The target is a bacterial protein containing a HicB-like antitoxin domain, and the binder is an antibody Fv.

Target sequence: MKLSVVLERSEEGGYSVFVPSLPGCISEGETKEEALENIREAIQLYLEPVEDDMGFGPNAEIAELAL

Starting design: VH: EVQLVESGGGLVQPGGSLRLSCAASGFTSRILLENWVRQAPGKGLEWVGEIGNRISGYTTHYAESVKGRFTISRDDSKNSLYLQMNSLKTEDTAVYYCARWPPPFFVRLSKRSQEVPWGQGTTVTVSS VL: DIVMTQTPLSLSVTPGQPASISCKSSQSLQFAKGRYGLNWVLQKPGQSPQRLIYEASNRASGVPDRFSGSGSGTDFTLKISRVEAEDVGVYYCMQTLYGATFGQGTKLEIK

The two are predicted to dock like this:
Amino acid sequence: MKLSVVLERSEEGGYSVFVPSLPGCISEGETKEEALENIREAIQLYLEPVEDDMGFGPNAEIAELAL
Amino acid sequence: EVQLVESGGGLVQPGGSLRLSCAASGFTSRILLENWVRQAPGKGLEWVGEIGNRISGYTTHYAESVKGRFTISRDDSKNSLYLQMNSLKTEDTAVYYCARWPPPFFVRLSKRSQEVPWGQGTTVTVSS
Amino acid sequence: DIVMTQTPLSLSVTPGQPASISCKSSQSLQFAKGRYGLNWVLQKPGQSPQRLIYEASNRASGVPDRFSGSGSGTDFTLKISRVEAEDVGVYYCMQTLYGATFGQGTKLEIK
Repeated sequence: MKLSVVLERSEEGGYSVFVPSLPGCISEGETKEEALENIREAIQLYLEPVEDDMGFGPNAEIAELAL
Repeated sequence: EVQLVESGGGLVQPGGSLRLSCAASGFTSRILLENWVRQAPGKGLEWVGEIGNRISGYTTHYAESVKGRFTISRDDSKNSLYLQMNSLKTEDTAVYYCARWPPPFFVRLSKRSQEVPWGQGTTVTVSS
Repeated sequence: DIVMTQTPLSLSVTPGQPASISCKSSQSLQFAKGRYGLNWVLQKPGQSPQRLIYEASNRASGVPDRFSGSGSGTDFTLKISRVEAEDVGVYYCMQTLYGATFGQGTKLEIK
């Protein structure tokens, strides 16, 4: 899966980075490389289900879509 | 170093209005949530509300006790946070602090975005 | 609304002895695997609040290593391994996932 990210350089130096398709998925770094590394980790955390949320009801069905 | 300074507090009658400001000096991150927190005399800390960054659309959320009466705004060009308080009640009497902290999913702060101290507070007294 | 419950509400400690403060939330504060929206804040007498611990277990810059945070889900603990006179004040836990909510505070005193 490919996601677009937006990098914004600040006047003080460094970068803010966010994922337009994932509201609230934001990071920063001192360099572009650091910012990209940080947002990659944030995306993985954003999309990874937490174990405590696996309590679906008896009529629930889990399906996976390849995107 | 990074410093937050609140201003605009004072004495106001019930039903009145007051506008607080929080000015940031030094470097500060643009991705942090900006918050108002208050402390009534002899009481604990109570969150008042938050405003998100530009990327989140400056989304605001408020404690139920102030919803509909208080409005938070920010002006990034002035590094300033505001709290407009309307229909004030005696229970709004408190020291008001501004504070900033990371939103969820923030992996790490840059060195220049290191911990921002809380402001020193500004006192609001609502009394007849 | 999330309820944050601290115990004890008051703590009197002999200098050099450990202290422990519990914080329980009415719902899980996990926002990602191994990540929690739980903070500890100290307000010393006559001062503004200052952050001690973020994400349950990480010390903020400049916080002595005698302070440690632990916990997961709904149950969190702040420990001070050796209480010093400068540690007096009111300690709050604070969740930051759903707006923010403070616990009632725990007043630490030296006896």

The site is largely acidic. It spans the target strand I26–G29, neighbouring strands bearing E8 and F18, a helical face from E34 to Y46, and adjoining loops. Numbering is sequential along each chain and follows no antibody scheme. All structures and outcomes here are computational predictions, with no experiment behind them.

## Variant 1

Heavy-chain R54→D/V107→I replaces a CDR-H2 arginine that forms a salt bridge with target E8 and a CDR-H3 valine that rests on target E41 and A42. The variant underperforms the starting design in silico. No reliable pose emerges, but aspartate would plausibly repel E8, and the effect of the larger isoleucine cannot be separated from it.

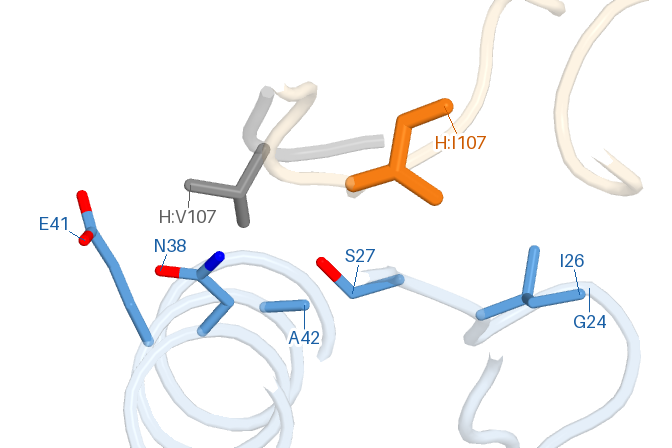
Heavy-chain V107→I is shown near target N38, E41 and A42, with the old side chain gray, the new one orange and target residues blue. Here and below, any dashes link polar atoms that lie close in one sampled model; the text follows the consensus of the predictions, so the two can differ.

## Variant 2

In CDR-H1, heavy-chain R30→I/I31→K alters an arginine that grazes target E11 and an isoleucine lying against target I26 and E28. The pair is predicted to be deleterious. The complex cannot be modelled with confidence, although lysine may be a poor partner for the nonpolar I26.

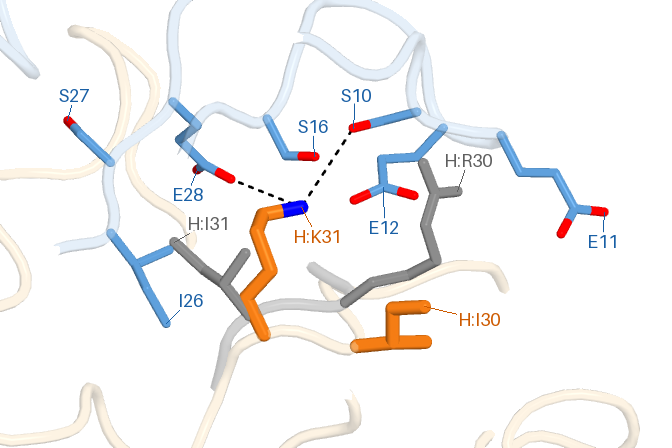
Heavy-chain R30→I/I31→K is shown with target E11, E12, I26 and E28.

## Variant 3

Light-chain A32→W enlarges a CDR-L1 residue that touches target L45. This variant is a poorer predicted binder. Its placement is uncertain, but a reasonable inference is that an indole ring does not fit where a methyl group meets the helix.

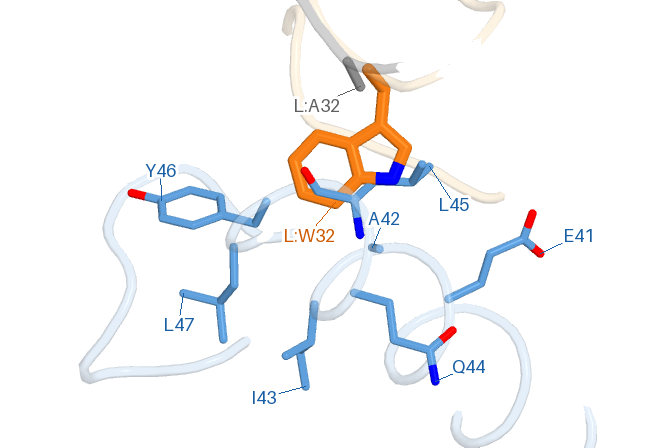
Light-chain A32→W is laid onto the earlier pose beside target Q44, L45 and Y46.

## Variant 4

Heavy-chain R112→Y is combined with light-chain Q30→Y. The arginine pairs with target E30 and hydrogen-bonds to the backbone of target G13, while the glutamine contacts target V50. The variant is predicted to bind more weakly. No dependable contacts can be assigned; removing a positive charge beside E30 is one possible cause.

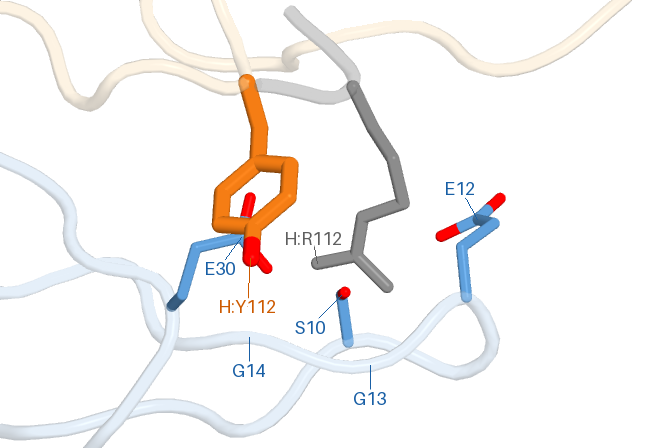
Heavy-chain R112→Y is superimposed on the earlier pose near target G13 and E30.

## Variant 5

Heavy-chain F106→Q removes a ring that lies along target S27 and E28, and light-chain K33→R replaces a lysine that packs and pairs with target E48. Together they are predicted to destabilize the complex, and the pose is unresolved. Lost aromatic packing may contribute, since the light-chain substitution at least preserves charge.

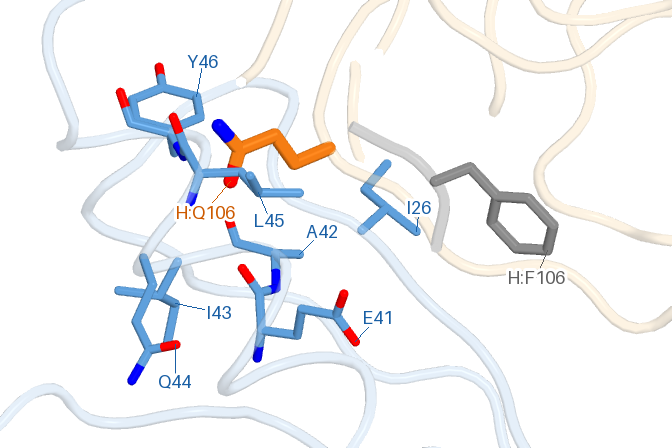
Heavy-chain F106→Q is laid onto the earlier pose with target I26, A42, L45 and Y46.

## Variant 6

Heavy-chain F106→N/V107→R changes adjacent CDR-H3 residues, the first against target S27 and E28 and the second against target E41 and A42. The variant underperforms in silico, leaving the starting sequence as the best design so far. There is no trustworthy pose, but two polar side chains probably substitute poorly for hydrophobic packing between strand and helix.

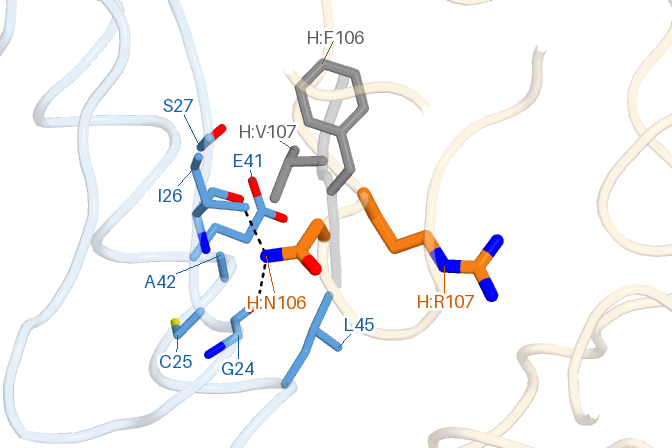
Heavy-chain F106→N/V107→R appears with target I26, S27, E41 and A42.

## Variant 7

Heavy-chain R54→Y/R108→S exchanges two arginines, one paired with target E8 and the other resting on target N38. The variant outperforms the starting design in silico, and both substitutions are carried forward.

Heavy-chain Y54 packs against target E8 and hydrogen-bonds to it. Heavy-chain S108 keeps the N38 contact, while its backbone bonds to target S27 and the main chain of target E28. Nearby, heavy-chain F106 trades target S27 for L45 and Y46, heavy-chain L109 meets target E28, and heavy-chain V107 leaves target E41 and A42. The smaller serine may let the loop settle along the strand, although neither substitution is tested alone.

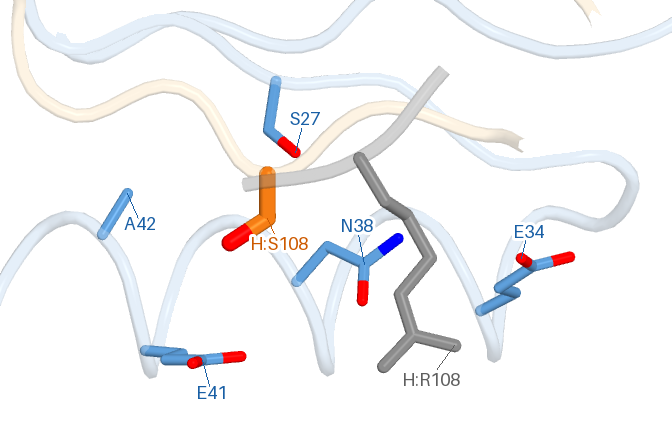
Heavy-chain R108→S is shown with target S27, E34 and N38.

## Variant 8

Heavy-chain R30→Q/R112→L replaces arginines that now form salt bridges with target E8 and E30, respectively. Predicted binding is weaker than for the best design so far. The new geometry is uncertain, but the result is consistent with reduced charge complementarity to an acidic surface.

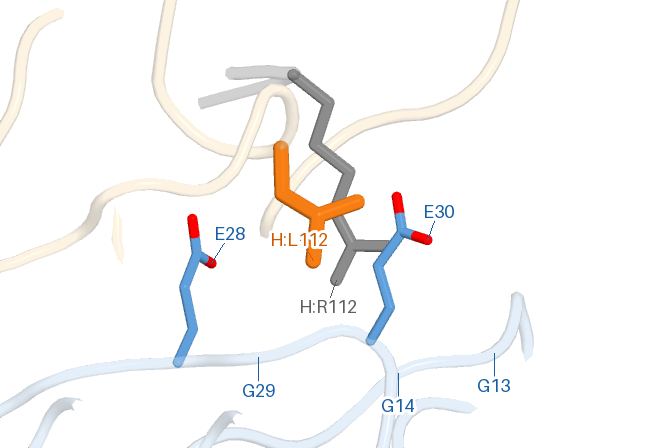
Heavy-chain R112→L is drawn beside target G13, E28 and E30.

## Variant 9

Heavy-chain F27→Y/I31→Y places two tyrosines in CDR-H1, where the phenylalanine contacts target E12 and the isoleucine spans target I26, S27 and E28. The result is a poorer predicted binder with no well-defined pose. A bulky phenol at heavy-chain position 31 may crowd the strand.

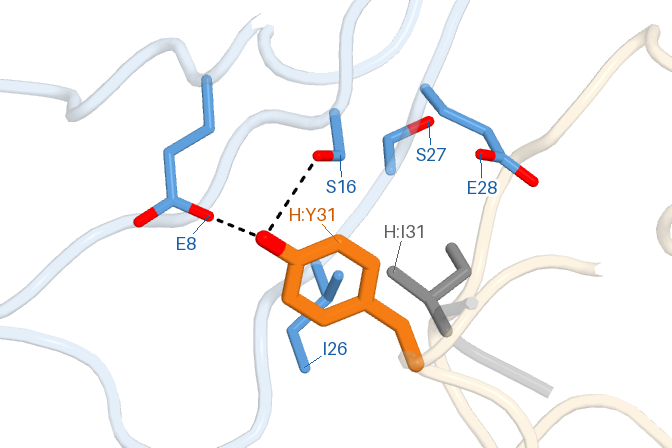
Heavy-chain I31→Y is shown against target I26, S27 and E28.

## Variant 10

Heavy-chain S29→P replaces a serine that hydrogen-bonds to target E28. The substitution is predicted to be deleterious. Proline makes no persistent target contact, and the backbone bond from heavy-chain S108 to target S27 disappears, although heavy-chain R112 gains packing against target E30. Proline has neither a hydroxyl nor a backbone NH, so the lost bond to E28 is a likely cause, perhaps compounded by a more constrained loop.

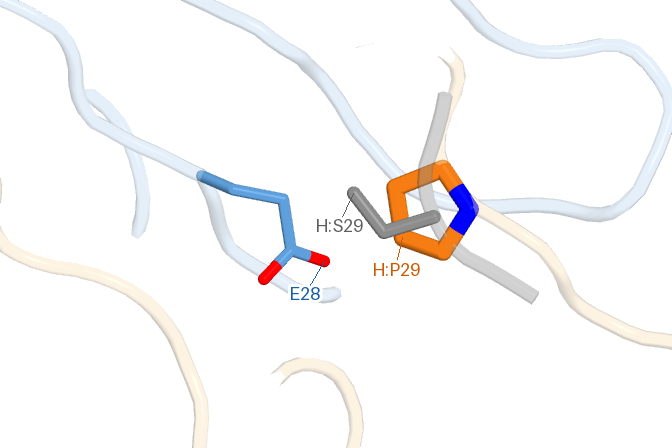
Heavy-chain S29→P is shown beside target E28.

## Variant 11

Heavy-chain L109→T changes a CDR-H3 leucine that leans on target E28. The variant is predicted to bind more tightly and becomes the best design so far.

The pose shifts, with heavy-chain T109 forming a main-chain hydrogen bond to the backbone of target E28 and further bonds to target E34 and N38. Heavy-chain F106 moves from target L45 and Y46 to I26 and S27, heavy-chain F105 picks up target L45, and heavy-chain I31 loses target S27. Threonine probably suits this position because its branched side chain favors an extended backbone while its hydroxyl can reach polar groups on the helix.

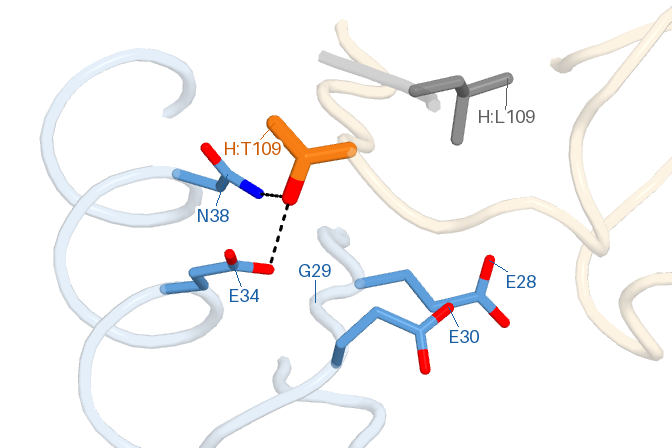
Heavy-chain L109→T is shown with target E28, E34 and N38, with the old binder laid onto the new pose.

## Variant 12

Heavy-chain F27→S accompanies light-chain S28→Y. The phenylalanine lies against target E12, whereas the light-chain serine only brushes target D53 and M54. The combination is predicted to be beneficial, and both substitutions are retained.

Light-chain Y28 now packs against D53, and heavy-chain S27 scarcely reaches E12. Heavy-chain T109 adds packing with target E34, while heavy-chain V107 loses a backbone bond to target S27. The tyrosine's reach may outweigh the lost phenylalanine contact, though the two effects are not separated.

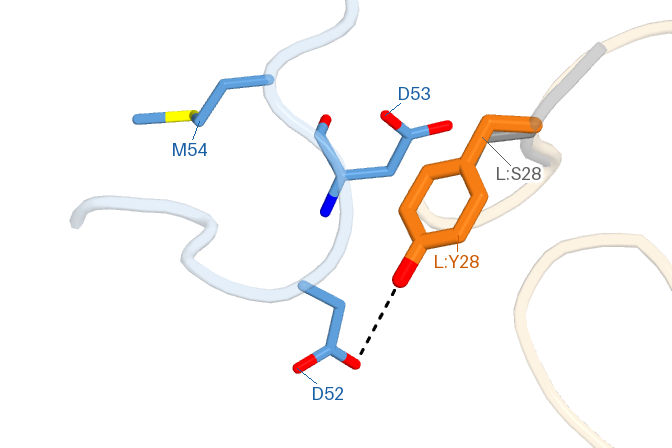
Light-chain S28→Y appears next to target D52, D53 and M54.

## Variant 13

Heavy-chain S27→F/Y54→R restores two starting residues, replacing a serine at the fringe of target E12 and a tyrosine bonded to target E8. The change is predicted to be roughly neutral and is not kept. Phenylalanine regains its contact with E12, and arginine its salt bridge with E8. Either residue may therefore serve at each position, unless opposing effects cancel.

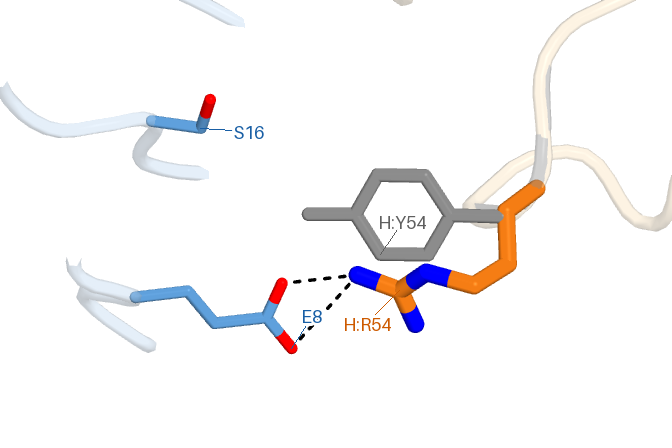
Heavy-chain Y54→R is shown with target E8 and S16.

## Variant 14

Heavy-chain Y54→N/S110→N alters the tyrosine on target E8 and a serine that now hydrogen-bonds to target E30. The variant underperforms the best design so far in silico.

Heavy-chain N54 holds no stable contact, whereas heavy-chain N110 lies along target E28–E30 and bonds to the E30 backbone. Heavy-chain S27 gains a bond to the backbone of target E12, and heavy-chain T109 loses its packing with target E34. Asparagine seems too short to reach E8, and the added contacts apparently do not make up for the losses.

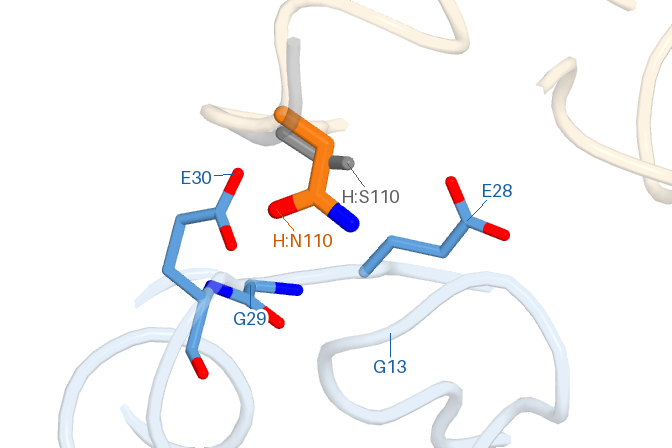
Heavy-chain S110→N is drawn with target E28, G29 and E30.

## Variant 15

Heavy-chain I55→W/F106→K replaces an isoleucine seated on target F18 and I26 and a phenylalanine covering target I26, S27 and E28. This variant is predicted to bind far more weakly, and no credible pose is obtained. Excess bulk and a new charge may together disrupt the hydrophobic patch around I26.

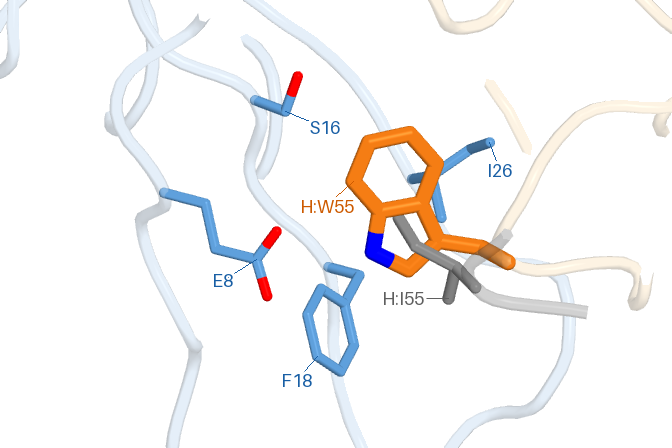
Heavy-chain I55→W is shown near target F18 and I26.

## Final design and target preferences

Variant 12 is the best overall, carrying heavy-chain F27→S/R54→Y/R108→S/L109→T and light-chain S28→Y. It is a far better predicted binder than the starting design, and its interface is modelled with moderate confidence.

Final sequence: VH: EVQLVESGGGLVQPGGSLRLSCAASGSTSRILLENWVRQAPGKGLEWVGEIGNYISGYTTHYAESVKGRFTISRDDSKNSLYLQMNSLKTEDTAVYYCARWPPPFFVSTSKRSQEVPWGQGTTVTVSS VL: DIVMTQTPLSLSVTPGQPASISCKSSQYLQFAKGRYGLNWVLQKPGQSPQRLIYEASNRASGVPDRFSGSGSGTDFTLKISRVEAEDVGVYYCMQTLYGATFGQGTKLEIK

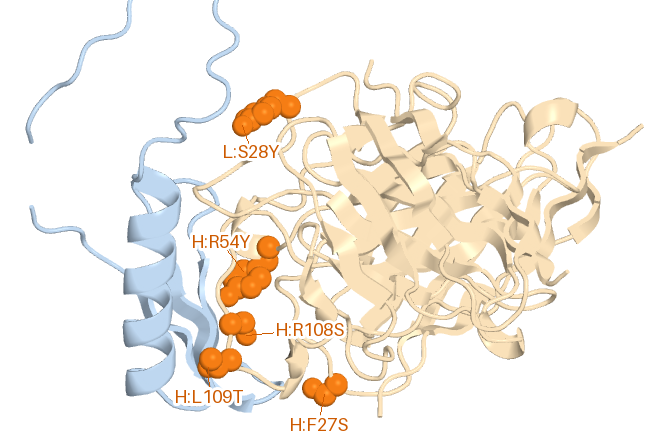
The final complex is shown with the target pale blue, the binder pale orange and side chains that differ from the start as orange spheres.

The predictions favor a CDR-H3 that pairs its backbone with target I26 and E28 through heavy-chain V107 and T109. Threonine at heavy-chain position 109, which also bonds to target E34 and N38, is the only gain supported by a single substitution. Small polar residues surround this pairing: heavy-chain S29 and S113 bond to target E28, S108 rests against it, and heavy-chain S110 bonds to target E30.

Hydrophobic side chains are favored at heavy-chain I31, I55 and F106, over the patch formed by target F18 and I26, and at heavy-chain F105, over target L45 and Y46. Heavy-chain position 54 appears to need a long hydrogen-bond donor, tyrosine or arginine, to reach target E8. Light-chain A32 is best left small beside target L45, while light-chain Y28 extends the interface to target D53.

The predictions disfavor proline at heavy-chain position 29 and tryptophan at light-chain position 32. Paired substitutions also argue, less directly, against making the hydrophobic contacts polar or bulkier, placing an acid opposite target E8, or removing heavy-chain R30 and R112 from the acidic rim.